The target is the DUF1844 domain-containing protein from a Planctomycetaceae bacterium.

Target sequence: MTDETQPTSSEGADEAEARRRDLENLPPPRFETLIQILSTQAVVALGMVPGPNGEVTREMPLARHFIDLLAILEEKTKGNRTPEENRNIDTALHELRIAFTHTSNQLKK

Starting minibinder: EDEEDELDEEDLRLILRIILRLLRMQFRDEFKEAFGDDSEDFTEDLLKFFVKNYKKYERYFGVHFGGFDVADLILKALEKLLKKQ

Predicted structure:
């Protein structure tokens, strides 16, 4: 008969263990991971999906900021990408710029 | 004149394209096994795959999209697109 040494609330321990599992399951660091991070931030800022706190917000200057960061990544890596990486970053920029323009047009009257 | 509407069909298609491409990048091996190496833009098949398996991917949504209802958004968009007939 073995006693656990934590007779108090287990909520803190469960959350810490869940976080450890999340950290152990991080995706491999690839070029596409950078695209994903910047694209997700832009999509959230455009108000297309909820943010980390579950709220939908629209912050167009912030969306432009992340799109511009992705454009800097594209420029600084020219000539140093695989063909698949070329397609992925070009497609991401193209789609985000279209989304930015669509959202901007919806805000005009 | 324009109604403050939720998401029209063009917006939904754009959102789904972006989100599904991001999911494909994140779950590369699973999607490669299911759809092959060159399936870049099988949006309908990717939606059906995601809907069937979204529980497995919920953890990643929590890390990247705030932990809720992106799967519900995708399911609602799929229903709307399929209803169009």
């Amino acid at each position: 008969m073995t006693d656990e040494t934590q007779p108090t609330s287990s909520e803190g321990a469960d959350e810490a263990e869940a976080r450890r599992r999340d950290l152990e399951n991080l995706p491999p660091p690839r070029f596409e991971t950078l695209i994903q991070i910047l694209s997700t931030q832009a999509v959230v800022a455009l108000g297309m999906v909820p943010g980390p706190n579950g709220e939908v917000t629209r912050e167009m200057p912030l969306a432009r900021h992340f799109i511009d960061l992705l454009a800097i990544l594209e420029e600084k890596t020219k000539g140093n990408r695989t063909p698949e990486e070329n397609r992925n970053i070009d497609t991401a920029l193209h789609e985000l710029r279209i989304a930015f323009t669509h959202t901007s047009n919806q805000l005009k009257k | 004149e324009d109604e403050e509407d939720e998401l029209d069909e063009e917006d939904l298609r754009l959102i789904l394209r972006i989100i599904l491409r991001l999911l494909r990048m994140q779950f590369r091996d699973e999607f490669k096994e299911a759809f092959g190496d060159d399936s870049e833009d099988f949006t309908e098949d990717l939606l059906k795959f995601f809907v069937k398996n979204y529980k497995k991917y919920e953890r990643y949504f929590g890390v990247h999209f705030g932990g809720f209802d992106v799967a519900d958004l995708i399911l609602k968009a799929l229903e709307k697109l399929l209803k169009k007939q």

Nothing here has been measured: all structures and effects on binding are a model's predictions.

## Variant 1: L14H

L14H, in the binder's first helix, gives a predicted loss against the starting design, which remains the incumbent. Neither is placed reliably on the target, so contacts cannot explain the result. Histidine is more polar than leucine, which may mean that this position prefers a hydrophobic side chain.

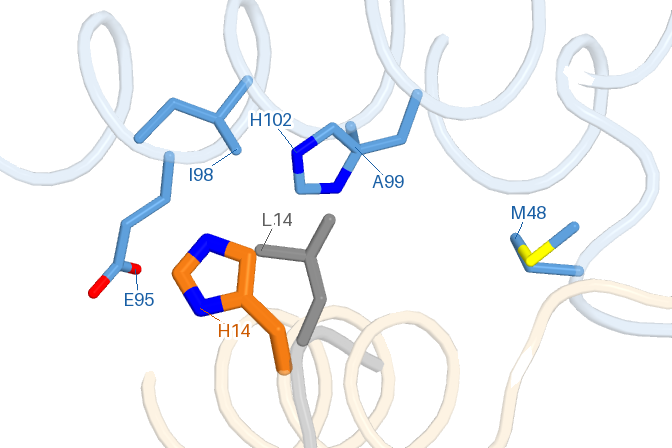
L14H near target M48, A99 and H102, with the old side chain gray, the new one orange and target residues blue. Here and below, any dashes link polar atoms that lie close in one sampled model; only those that persist from model to model count as bonds in the text.

## Variant 2: D11E, L22V, Y60F

Combining D11E and L22V in helix 1 with Y60F in helix 3 leaves the prediction about level. The edits are conservative: a longer acid, a smaller hydrophobe and a ring without its hydroxyl. The binding mode remains unresolved.

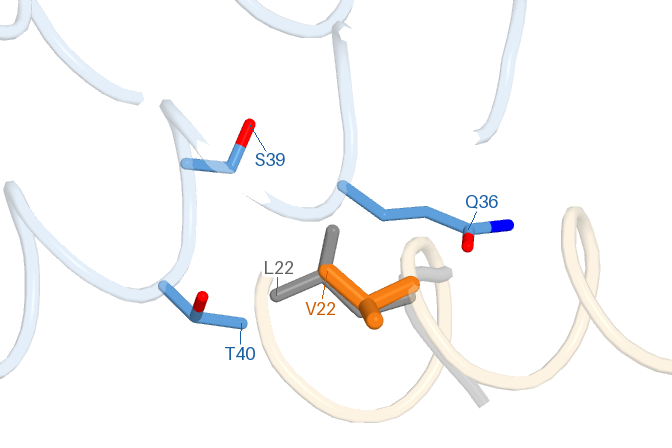
L22V beside target Q36, S39 and T40.

## Variant 3: R17S, R21Q, Q26E

The helix 1 edits R17S, R21Q and Q26E make little predicted difference. Contacts can now be read: binder S17 hydrogen-bonds to target E95, and binder E26 to target Q36. Binder Q21 bonds to the backbone of target N88 and rests against T91. Plausible hydrogen bonds need not improve a design, perhaps because polar groups must give up water to form them.

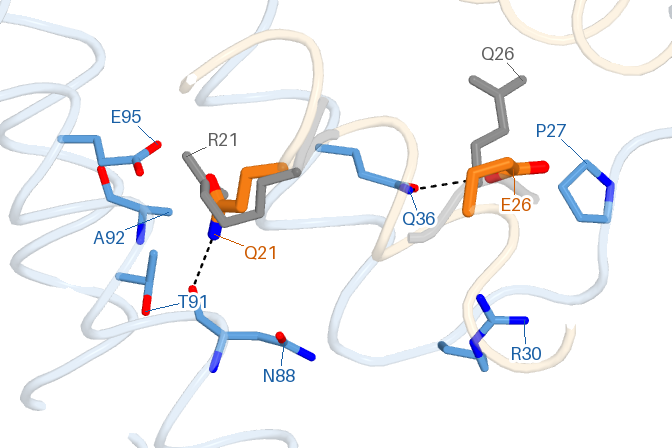
R21Q and Q26E with target residues including Q36, N88 and T91.

## Variant 4: K56E, L73A

K56E in helix 3 and L73A in helix 4 are together predicted to be neutral. One reverses a charge and the other trims a hydrophobic side chain to a methyl group, but no dependable interface emerges.

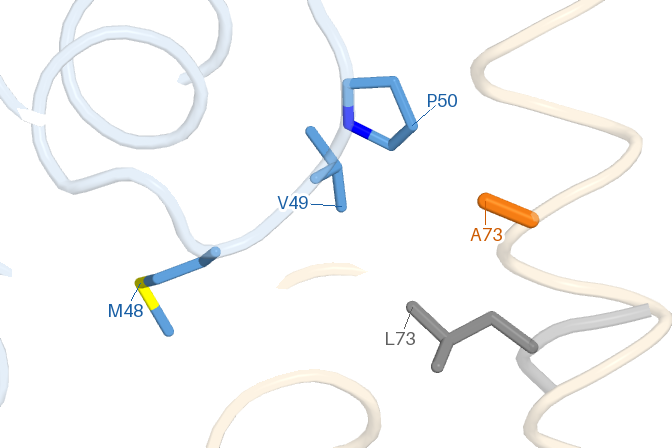
L73A near target M48, V49 and P50.

## Variant 5: L14Q, L22E, H64W

A predicted loss follows from L14Q and L22E in helix 1 plus H64W in helix 3. The docking is too uncertain to show why. As in variant 1, leucine gives way to polar chemistry, so lost hydrophobic surface is a reasonable suspect, though the bulky tryptophan could also contribute.

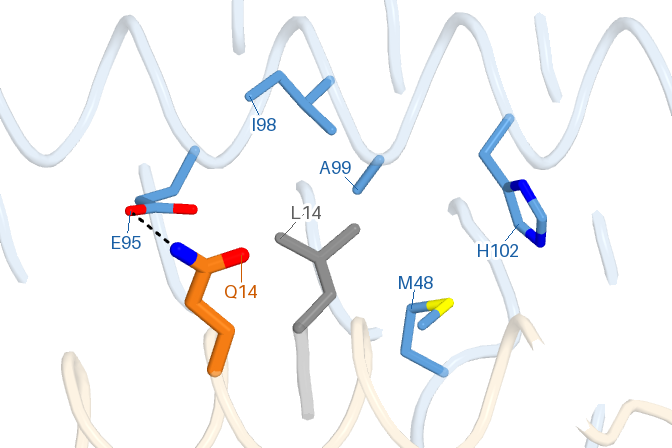
L14Q near target M48, I98 and H102.

## Variant 6: H64L

With H64L alone, predicted binding is essentially unchanged. The new leucine in helix 3 only grazes target P27, Q36, I37 and T40, probably burying too little surface to matter in this arrangement.

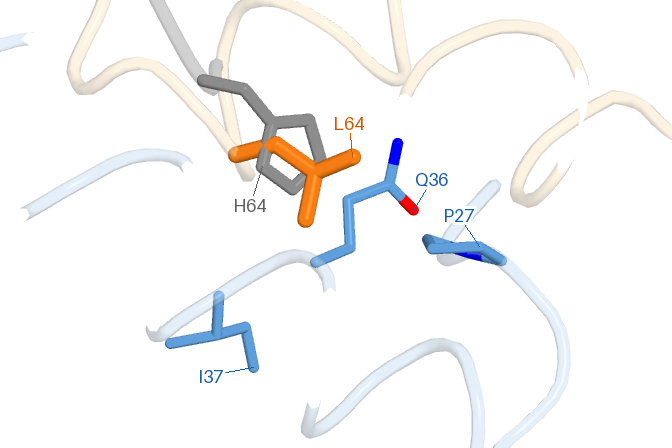
H64L beside target P27, Q36 and I37.

## Variant 7: I18H, Y60Q, L73R

I18H, Y60Q and L73R, in helices 1, 3 and 4, produce a predicted loss. Each replaces a hydrophobic or aromatic side chain with a more polar one. Without a trustworthy complex, harm to the interface cannot be told from harm to the binder's own fold.

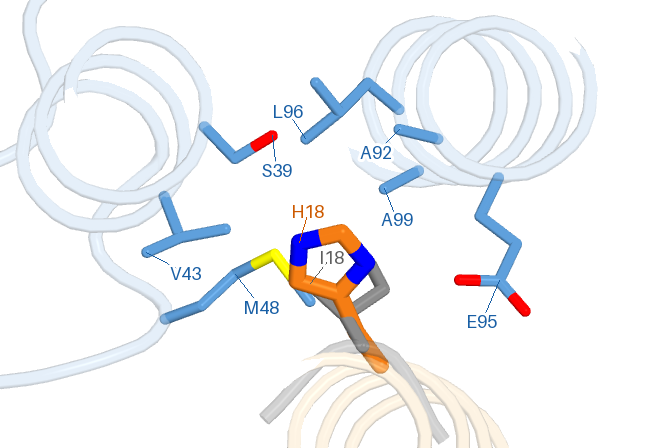
I18H among target V43, M48, E95 and L96.

## Variant 8: F65Y

F65Y brings neither a predicted gain nor a loss. It adds a hydroxyl to a helix 3 ring, and the binder's placement stays uncertain.

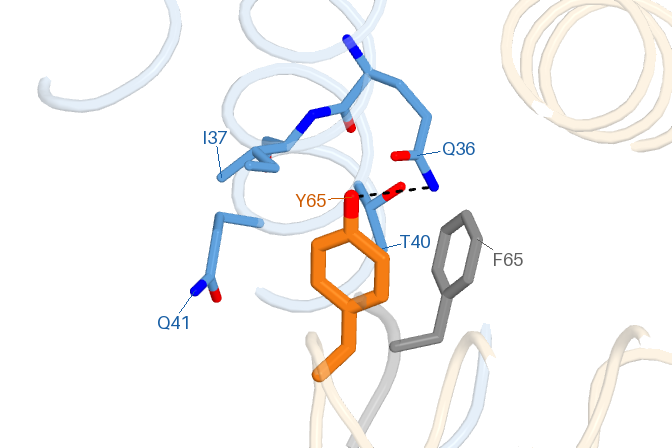
F65Y near target Q36, I37, T40 and Q41, with the old binder overlaid on the new pose.

## Variant 9: F68V

The loop edit F68V comes out about even with the incumbent in the model. The valine lies against target V49 and P50, a sensible nonpolar match that brings no overall advantage.

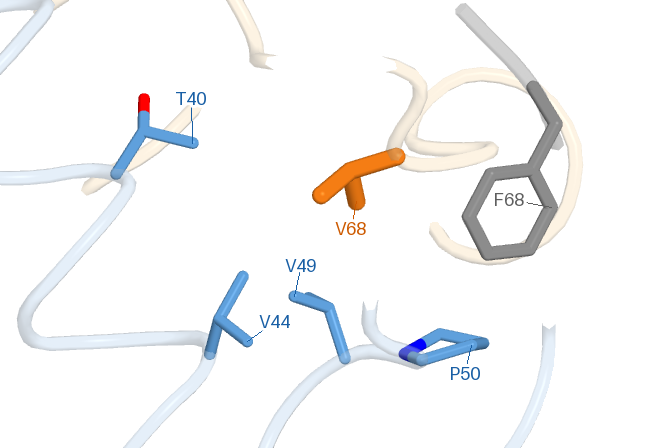
F68V near target V49 and P50, with the old binder overlaid on the new pose.

## Variant 10: M25D, G66P

The prediction hardly moves with M25D in helix 1 and G66P in a loop. Binder D25 sits against target E32, an unpromising pairing of two acids, while binder P66 just brushes target P52.

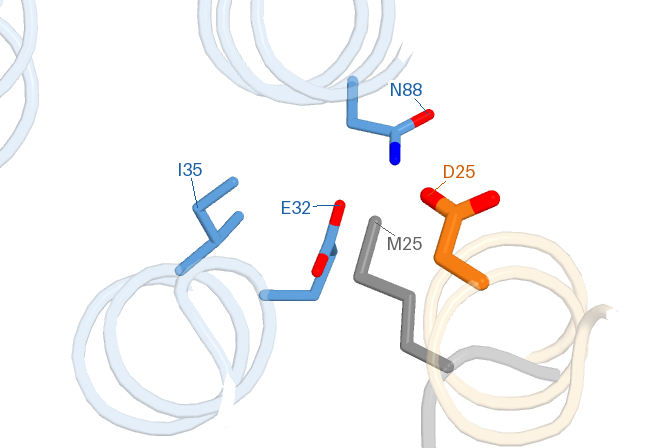
M25D beside target E32, I35 and N88.

## Variant 11: L12M

L12M has no appreciable predicted effect. Methionine keeps this helix 1 position hydrophobic, and there is still no settled binding mode to interpret.

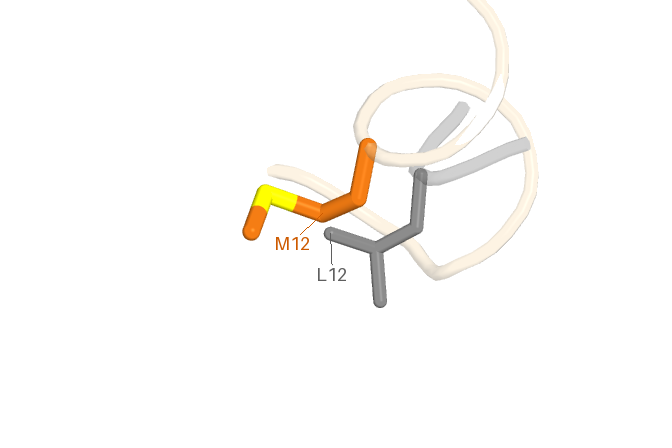
L12M, with no target residue close enough to draw.

## Variant 12: E40Y, R59V

E40Y in a loop and R59V in helix 3 yield a predicted tie. Exchanging two charged side chains for more hydrophobic ones does not resolve the docking, and the starting design is still the incumbent.

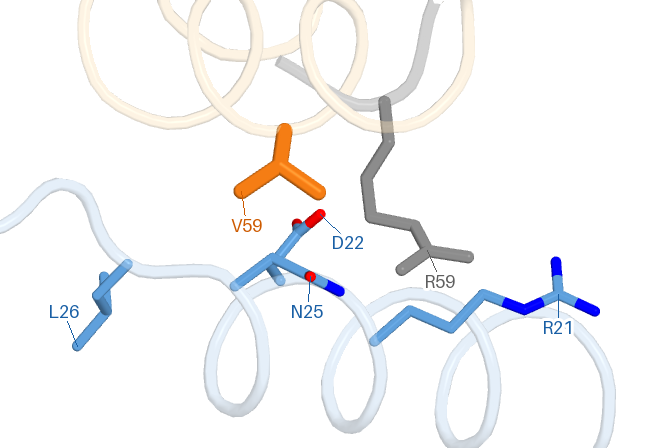
R59V near target R21, D22, N25 and L26.

## Variant 13: R21H

R21H, in helix 1, delivers a predicted gain and is carried forward. Where the starting design has no reliable placement, binder H21 now hydrogen-bonds to the backbone of target N88 and nestles against N88, T91 and A92.

Glutamine makes a bond to the same backbone in variant 3 without a gain, although other edits accompany it. Histidine's advantage may be that its compact, rigid ring offers both a hydrogen bond and a flat face for the target helix.

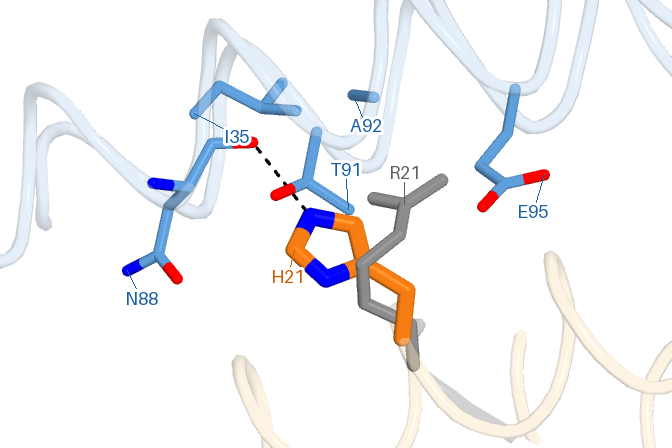
R21H beside target N88, T91 and A92.

## Variant 14: L22N, F65M

Adding L22N and F65M to the new incumbent causes a predicted loss. Beforehand, binder L22 touches target Q36 and binder F65 touches target I37; afterwards, the model cannot place the binder reliably. Asparagine is polar and a poor helix former, while methionine lacks phenylalanine's rigid ring, so either edit could be responsible.

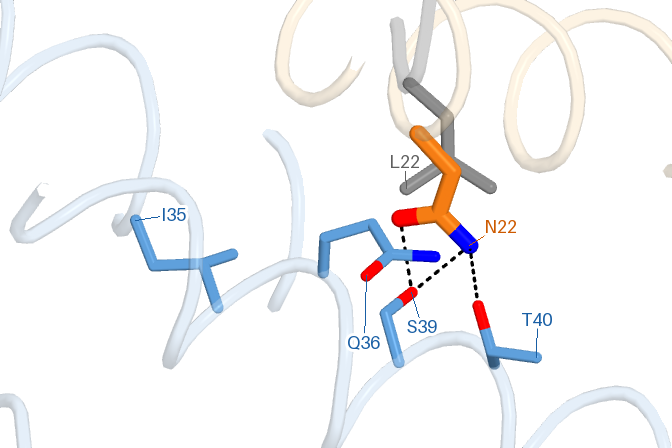
L22N near target I35, Q36, S39 and T40.

## Variant 15: H21S

For H21S, the outcome is a predicted loss. Serine loses the hydrogen bond to target N88 and scarcely reaches T91 and E95. The binder shifts, and its F68 leaves target T40 and V44. Binder R59 also moves away from the like-charged target R21, but that relief is evidently insufficient. The histidine thus appears to help position distant parts of the binder.

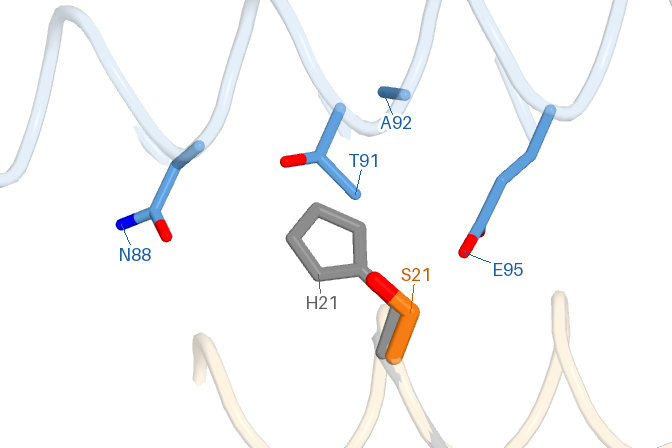
H21S near target N88, T91, A92 and E95.

## Variant 16: E3F, H64L, F68Y

E3F, H64L and F68Y together give a large predicted gain, and all three join the incumbent. Near the binder's N terminus, E3 has no lasting target contact, whereas F3 lies against the nonpolar target residues M48, P50 and V56. In helix 3, H64 only skims target R19, while L64 settles on target Q36 and T40. Binder loop residue 68 goes from touching target T40, Q41, V44 and P52 to resting on P50.

The whole binder repositions. Its F65 picks up target V44 and V49, and its E10 hydrogen-bonds to target H102. Binder Q26 and Y60 leave target Q36 and P27, respectively, and binder R59 separates from the positive target R21.

Better coverage of the hydrophobic patch around target M48 to P50 is a likely explanation, but no single edit can take the credit. H64L is neutral alone in variant 6, so it either depends on its context or contributes little.

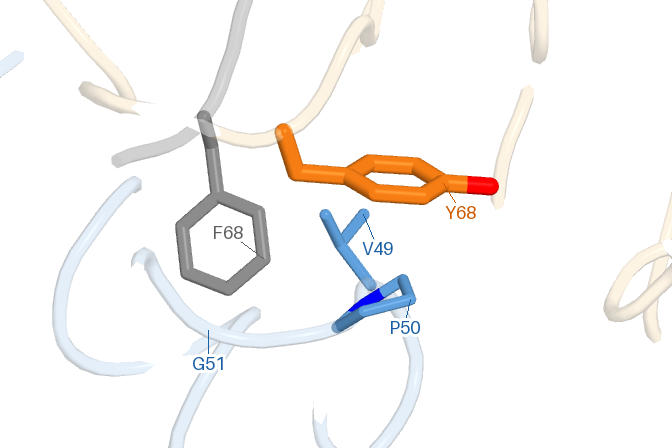
F68Y near target V49, P50 and G51, with the old binder overlaid on the new pose.

## Variant 17: L22V, G62N, V63A

L22V in helix 1, with G62N and V63A in helix 3, leads to a large predicted loss. Binder V22 still meets target Q36, adding a backbone hydrogen bond to it and contact with T40. Binder position 62 has no stable target contact either way, but A63 loses valine's hold on target N25 and L26.

Elsewhere, binder F65 leaves target V44 and V49, and binder R28 approaches the like-charged target R30. A new backbone hydrogen bond from binder M25 to target R30 and contact between binder Y60 and target P27 do not compensate. Weaker helix 3 packing and charge repulsion are plausible causes, though the edits cannot be separated.

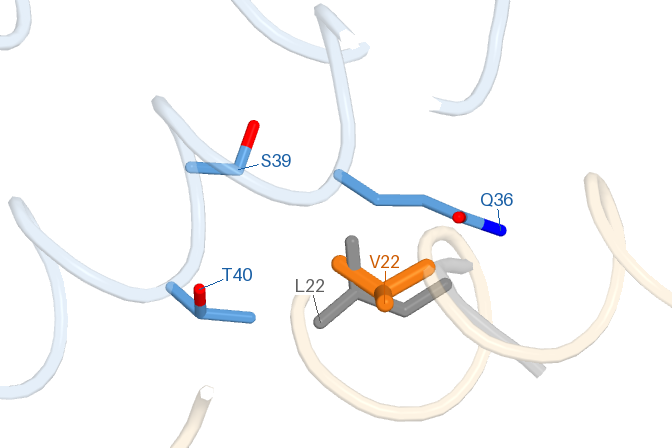
L22V beside target Q36, S39 and T40.

## Variant 18: E10T, K56E

Pairing E10T in helix 1 with K56E in helix 3 earns a predicted gain, and both are kept. Binder T10 stays against target H102 but lacks glutamate's hydrogen bond, and binder position 56 makes no persistent target contact before or after. The contacts therefore do not explain the gain. K56E also appears in the neutral variant 4, but neither edit is tested alone.

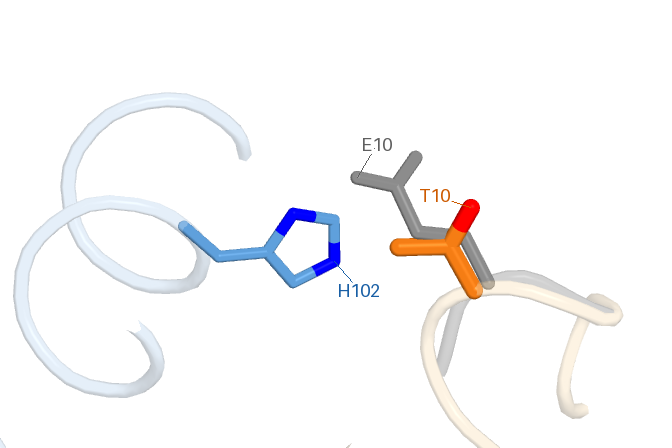
E10T beside target H102.

## The final design

The best design carries E3F, E10T, R21H, K56E, H64L and F68Y. It shows a large predicted gain over the start and has a confidently modelled interface.

Final sequence: EDFEDELDETDLRLILRIILHLLRMQFRDEFKEAFGDDSEDFTEDLLKFFVKNYKEYERYFGVLFGGYDVADLILKALEKLLKKQ

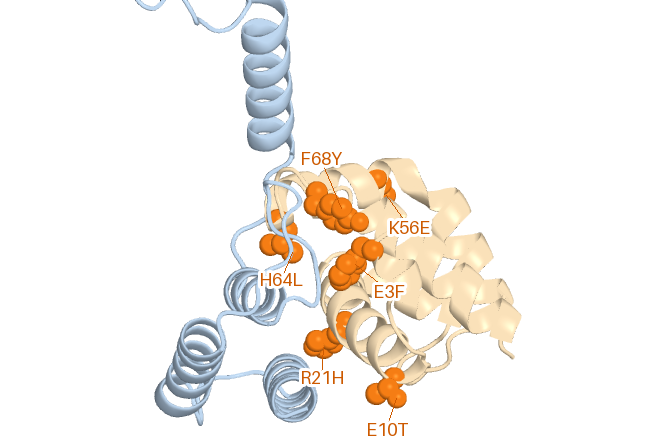
The final complex, with the target pale blue, the binder pale orange and side chains that differ from the start as orange spheres.

## What this target wants

Along helix 1, the predictions favor histidine at binder position 21, bonding to the backbone of target N88 and fitting against T91 and A92. A hydrophobic stripe accompanies it: binder L14 on target H102, I15 on M48, I18 on V43, M48 and L96, L22 on Q36, and M25 on I35. Polar contacts border the stripe, although none is tested in isolation. Binder D11 hydrogen-bonds to target H102 and Q106, and binder R17 and R28 (in helix 2) form salt bridges with target E95 and E84.

The predictions also favor aromatic side chains at binder positions 3, 65 and 68, which together cover target V44, M48, V49, P50 and V56. On helix 3, binder Y60 hydrogen-bonds to target Q36, the aliphatic L64 rests on target Q36 and T40, and V63 meets target D22 and N25.

The clearest thing to avoid is shrinking binder H21 to serine. Polar replacements at binder positions 14, 18 and 22 also accompany predicted losses, with only L14H tested alone. Be wary, too, of combinations that loosen helix 3 from the target or bring positive charge toward target R30.